Substitutions in a nanobody designed against a Brevundimonas protein

Our target is a DUF4259 domain-containing protein from Brevundimonas: MMGTWGLAAFENDDAVDLGYEIEEGGWTVATRAMAKVILKFGYLEAPDSQRGVAAATLVAAKRRPDVVDLSPEVAILRDLLPPPPPFSAQLARLTLNRVMRRSELQELWAESPELDEWRAETSKGLQAL

Our starting nanobody, numbered sequentially along its chain, is: QVQLQESGGGLVQAGGSLRLSCTTSGFDLSYYFLSWFRQAPGEEREFVGAILNFIDVPDYADSVKGRFTISRDNAKNTFYLQMNSLKTEDTAVYYCAALDLGTYTFPQDYDYWGQGTQVTVSS

Every structure and binding effect here is computed rather than measured.

We begin in the nanobody's CDR2 loop with phenylalanine 54 to valine. The original ring rests on the target's Phe87. If tested, this mutant should come out far behind its parent, the starting design. No reliable pose emerges, so we can only guess that this particular parent depends on the ring. We keep phenylalanine.

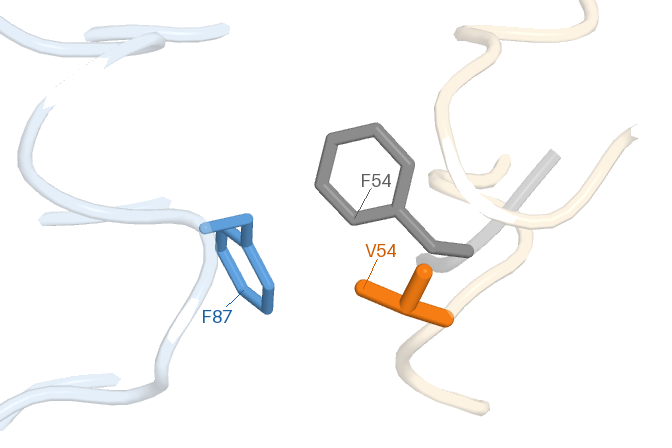
Phenylalanine 54 to valine beside target Phe87, with the old side chain gray, the new one orange and the target blue. In every panel, a dashed line is a polar contact in that particular model; the text follows the consensus of the predictions, so the two can differ.

In CDR1 we change tyrosine 31 to serine, at another ring touching target Phe87. For this substitution, predicted binding is lower. The mutant cannot be placed with confidence, but serine may be too short to do tyrosine's job. The parent stands.

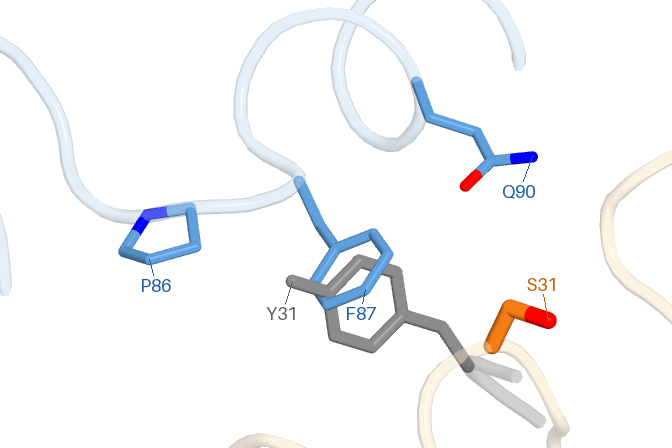
Tyrosine 31 to serine, near target Pro86, Phe87 and Gln90.

Now take phenylalanine 106 to aspartate, in CDR3, where the ring lies against target Arg101. This mutant's modelled binding is stronger than the parent's. Asp106 forms a salt bridge with target Arg102, suggesting that negative charge suits this basic patch. The binder's Tyr104 also gains a hydrogen bond to the backbone of target Ile38, its Thr105 backbone bonds to target Arg101, and its Gln108 meets target Phe41. This becomes the parent.

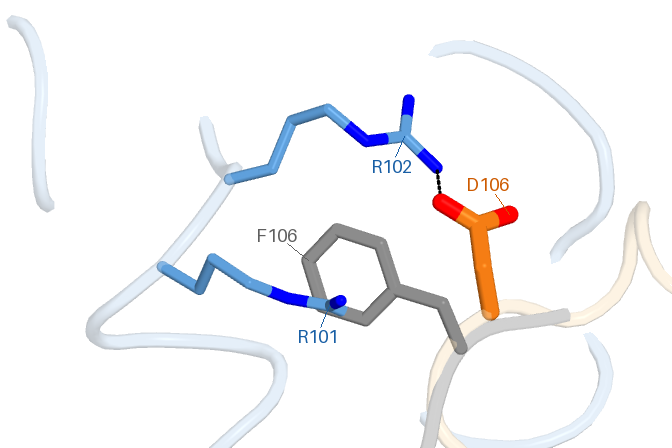
Phenylalanine 106 to aspartate, near target Arg101 and Arg102.

Next comes tyrosine 31 to phenylalanine, removing the hydroxyl from a ring that touches target Phe87. The predicted effect is much weaker binding. The ring keeps that contact and reaches target Gln90, but the binder's Leu101 loses its backbone hydrogen bond to that glutamine. Perhaps the hydroxyl helps organize this polar corner. Tyrosine stays.

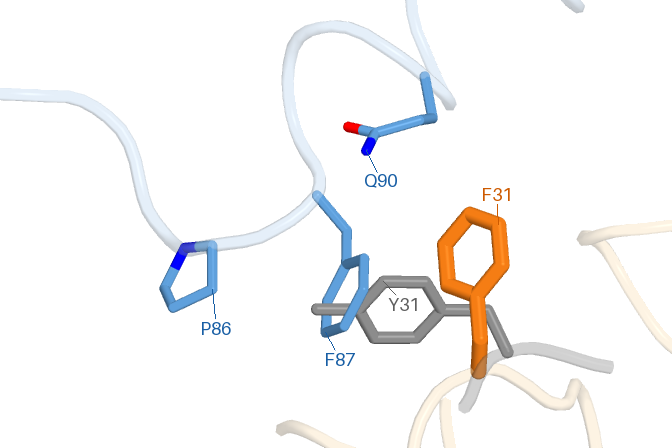
Tyrosine 31 to phenylalanine, near target Pro86, Phe87 and Gln90.

Also in CDR1, phenylalanine 33 to isoleucine replaces a ring sitting on target Leu39. In a test, it should finish ahead of the parent. Isoleucine holds the same contact, while binder Phe54 gains target Leu91. A more compact side chain may let the surfaces settle together. We carry it forward.

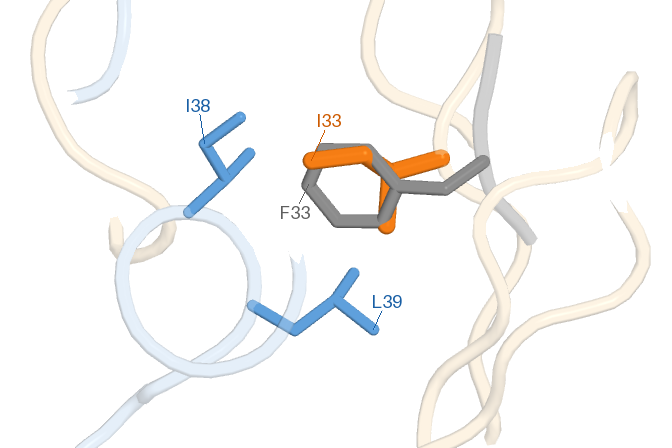
Phenylalanine 33 to isoleucine, near target Ile38 and Leu39.

In CDR3, proline 107 to asparagine alters a residue touching target Leu39 and Arg98. For this mutant, computed binding is lower. Asparagine only grazes target Arg102, so the proline's nonpolar ring, or its rigidity, probably matters. We retain it.

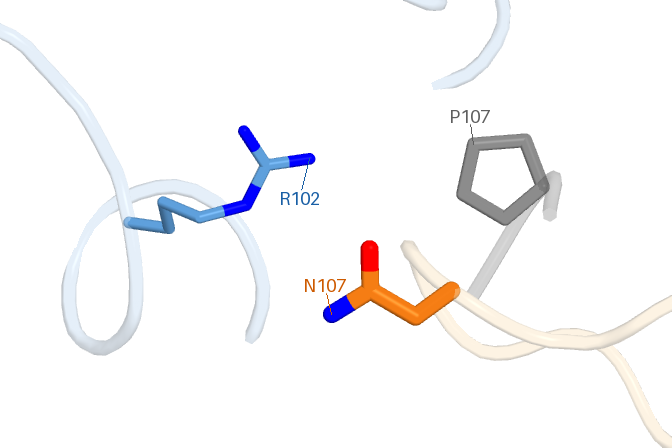
Proline 107 to asparagine near target Arg102, with the old binder overlaid on the new pose.

Consider isoleucine 33 to tyrosine, at the contact with target Leu39. The binding predicted here is far weaker than the parent's. That contact survives, but binder Tyr104 loses its hydrogen bond to the target backbone. As with phenylalanine, an aromatic ring may be too bulky. Isoleucine remains.

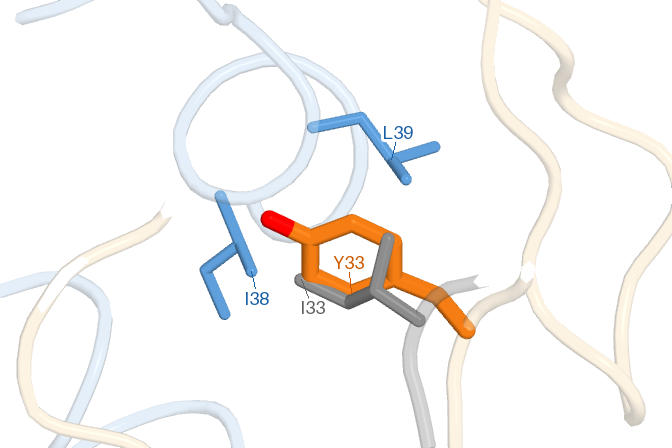
Isoleucine 33 to tyrosine, near target Ile38 and Leu39.

Alanine 50 to tryptophan enlarges a CDR2 residue that just brushes target Leu39. Binding is expected to get neither stronger nor weaker. Tryptophan covers that leucine and hydrogen-bonds to its backbone, and neighboring binder residues gain contacts too. But the binder's Tyr104 hydrogen bond, Asp106 salt bridge and Phe37 contact with target Phe41 disappear. Gains and losses appear to cancel, and we keep alanine.

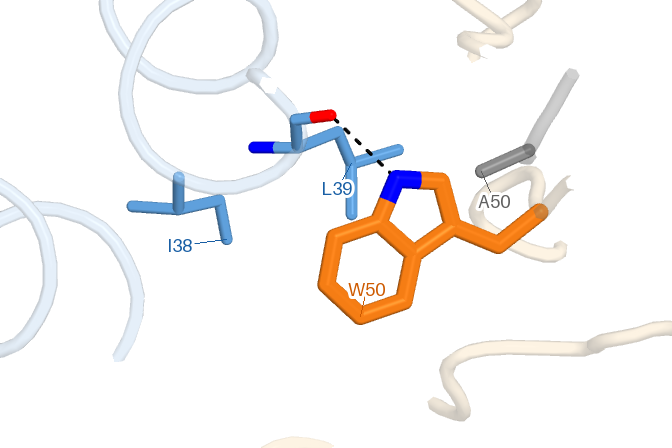
Alanine 50 to tryptophan, near target Ile38 and Leu39.

Isoleucine 33 to valine trims a carbon from the side chain facing target Leu39. If tested, it should fall behind the parent. Valine still reaches the leucine, and some packing is gained elsewhere, but the binder's framework Lys65 approaches target Lys36. Charge repulsion or a looser fit could be responsible. The parent is unchanged.

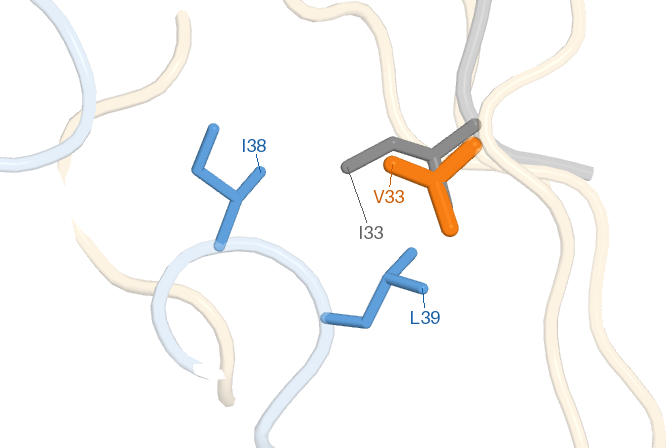
Isoleucine 33 to valine, near target Ile38 and Leu39.

In CDR2, leucine 52 to asparagine replaces a residue nestled against target Ala35 and Leu39. For this substitution, expected binding is far lower. There is no trustworthy pose to inspect, though a polar amide plausibly makes a poor partner for these hydrophobic residues. Leucine stays.

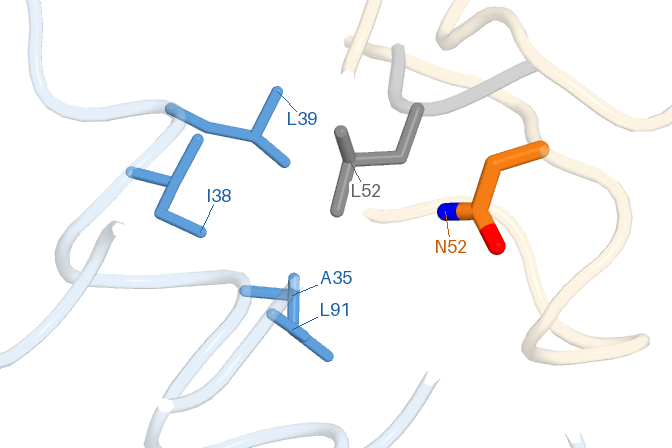
Leucine 52 to asparagine, near target Ala35, Ile38, Leu39 and Leu91.

We turn to tyrosine 104 to serine, in CDR3. The tyrosine lies against target Ile38, Leu94 and Arg98 and hydrogen-bonds to the Ile38 backbone. This mutant's computed binding is much weaker than the parent's. Serine merely skims target Gln90 and Leu94, and the binder's Asp106 salt bridge is lost, despite new contacts nearby. The tyrosine seems to anchor the loop, and we keep it.

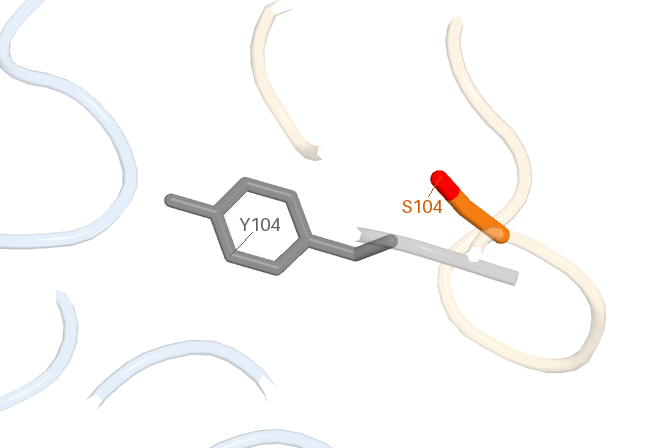
Tyrosine 104 to serine, with the old binder overlaid on the new pose and no target residue close enough to draw.

Next door, threonine 105 to proline changes a residue in light contact with target Arg98 and Arg101. The predicted effect is that binding weakens. Proline brushes only Arg101, although binder Tyr110 gains target Phe41. These contacts explain little; proline may constrain the loop awkwardly. Threonine remains.

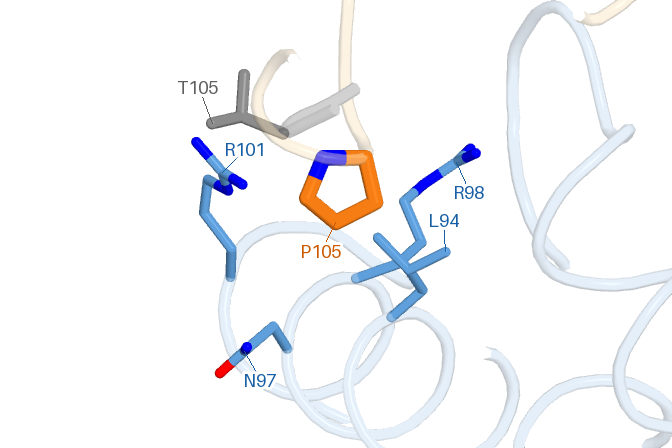
Threonine 105 to proline, near target Leu94, Asn97, Arg98 and Arg101.

We now make phenylalanine 54 to valine in the current parent, where the ring touches target Phe87 and Leu91. Put to the test, it should come out ahead. Valine keeps Phe87, binder Leu52 and Ile55 take up Leu91, and binder Pro107 gains target Phe41. The same substitution fared badly before Asp106 and Ile33 arrived; with both present, a smaller residue may let its neighbors close in. This is our new parent.

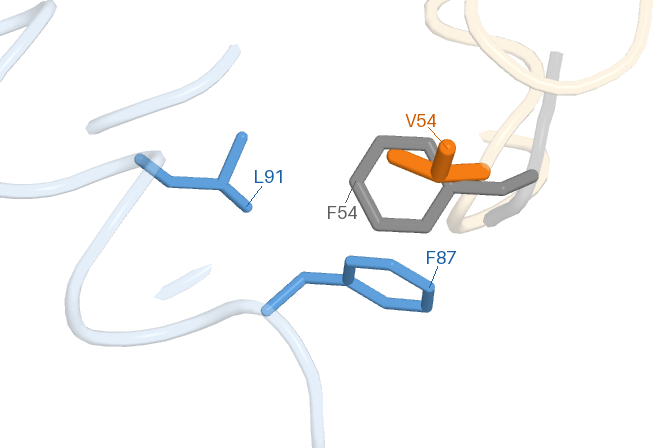
Phenylalanine 54 to valine, near target Phe87 and Leu91.

Further along CDR2, valine 57 to isoleucine extends a side chain touching target Ala35. For this mutant, predicted binding holds steady. Isoleucine additionally reaches target Thr31 and Arg32, but that extra surface apparently contributes little. We stay with valine.

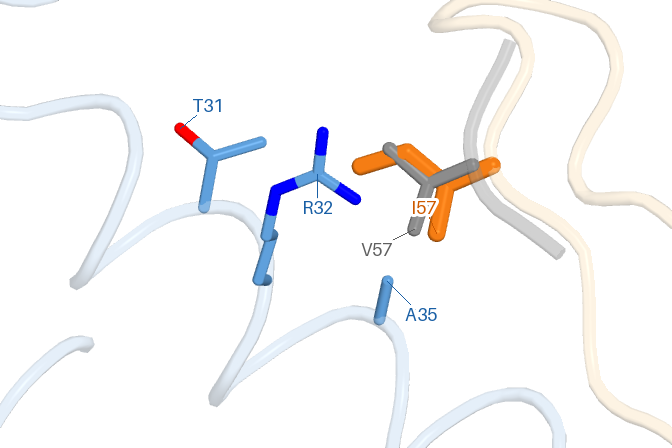
Valine 57 to isoleucine, near target Thr31, Arg32 and Ala35.

Glutamine 108 to asparagine shortens a CDR3 residue lying against target Phe41 and Arg102. Here the modelled binding is on par with the parent's. Asparagine keeps Phe41 and trades Arg102 for a hydrogen bond to the backbone of target Gly42, while binder Pro107 and Tyr110 leave Phe41. It looks like an even exchange, and glutamine stays.

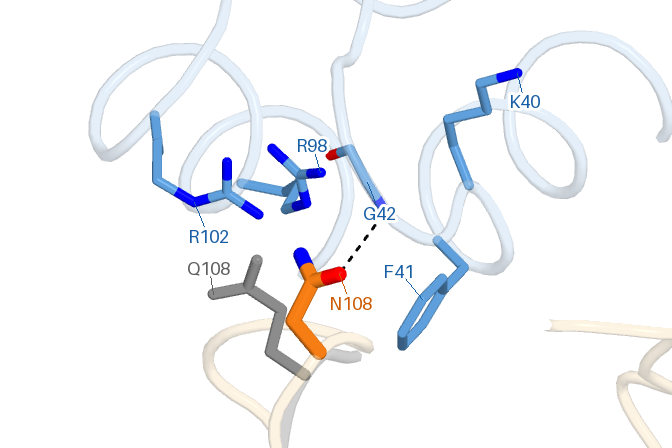
Glutamine 108 to asparagine, near target Phe41, Gly42 and Arg102.

Isoleucine 33 to leucine moves the branch in the side chain touching target Leu39. The expected result is weaker binding. That contact persists, but binder Tyr31, Leu52 and Tyr110 lose target Phe87, Leu91 and Phe41, respectively. Since size is unchanged, shape seems to matter. We keep isoleucine.

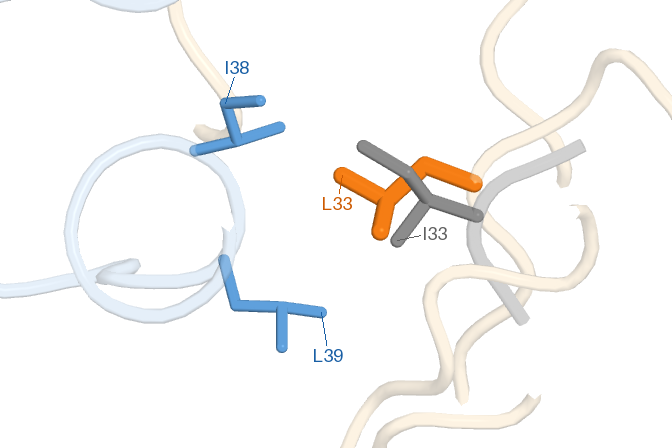
Isoleucine 33 to leucine, near target Ile38 and Leu39.

We now make threonine 105 to proline in the current parent, where threonine again grazes target Arg98 and Arg101. If tested, it should trail far behind. The proline backbone hydrogen-bonds to Arg101, yet binder Ile55 loses target Leu91 and binder Gln108 loses target Arg102. An awkwardly constrained loop would fit both proline results. The parent stands.

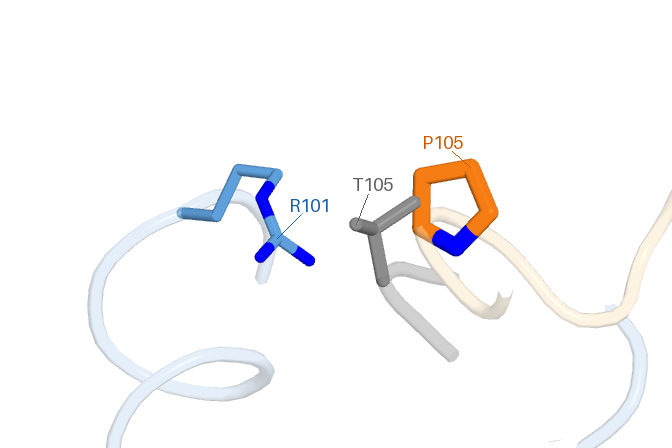
Threonine 105 to proline, near target Arg101.

Aspartate 106 to tyrosine changes the salt-bridge partner of target Arg102. For this substitution, computed binding is lower. Tyrosine leans on target Arg98 and Arg102 and hydrogen-bonds to the target's Gly42 backbone, but the salt bridge and some packing elsewhere are gone. Again, charge seems to suit this position better than a ring. Aspartate remains.

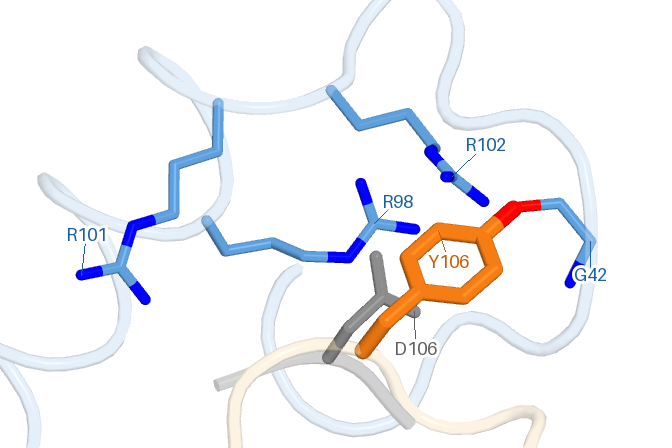
Aspartate 106 to tyrosine, near target Gly42, Arg98, Arg101 and Arg102.

The best design overall combines phenylalanine 33 to isoleucine, phenylalanine 54 to valine and phenylalanine 106 to aspartate. It is predicted to bind far better than the start, with a confidently modelled interface.

Its sequence is: QVQLQESGGGLVQAGGSLRLSCTTSGFDLSYYILSWFRQAPGEEREFVGAILNVIDVPDYADSVKGRFTISRDNAKNTFYLQMNSLKTEDTAVYYCAALDLGTYTDPQDYDYWGQGTQVTVSS

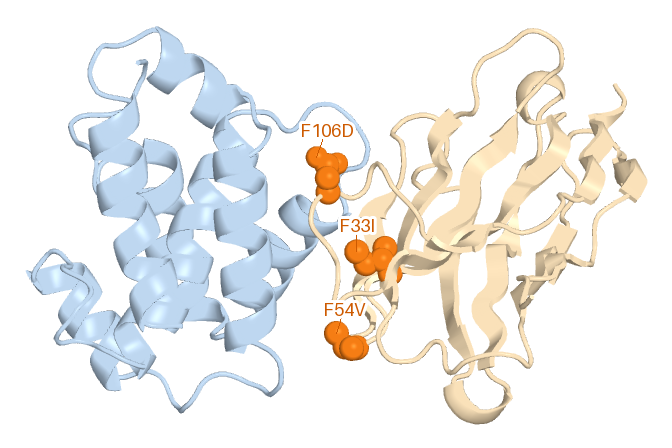
The final complex, with the target pale blue, the binder pale orange and the side chains that differ from the start as orange spheres.

So what does this target want? The predictions favor well-fitted hydrophobic side chains over its helices: isoleucine at binder position 33 against target Leu39, and leucine at 52 against target Ala35, Leu39 and Leu91. Facing target Phe87, they favor tyrosine at 31 and valine at 54, though valine helps only in the parent already carrying Ile33 and Asp106.

In CDR3, they favor tyrosine at 104, reaching the target's Ile38 backbone, a negative charge at 106 for target Arg102, and proline at 107. That proline joins binder Gln108, Tyr110 and the framework's Phe37 and Phe47 around target Phe41.

They show no net gain from the larger residues tried at binder positions 50 and 57, or the shorter one at 108. And they argue against aromatic rings at 33 or 106, valine or leucine at 33, serine or phenylalanine at 31, asparagine at 52 or 107, serine at 104, and proline at 105.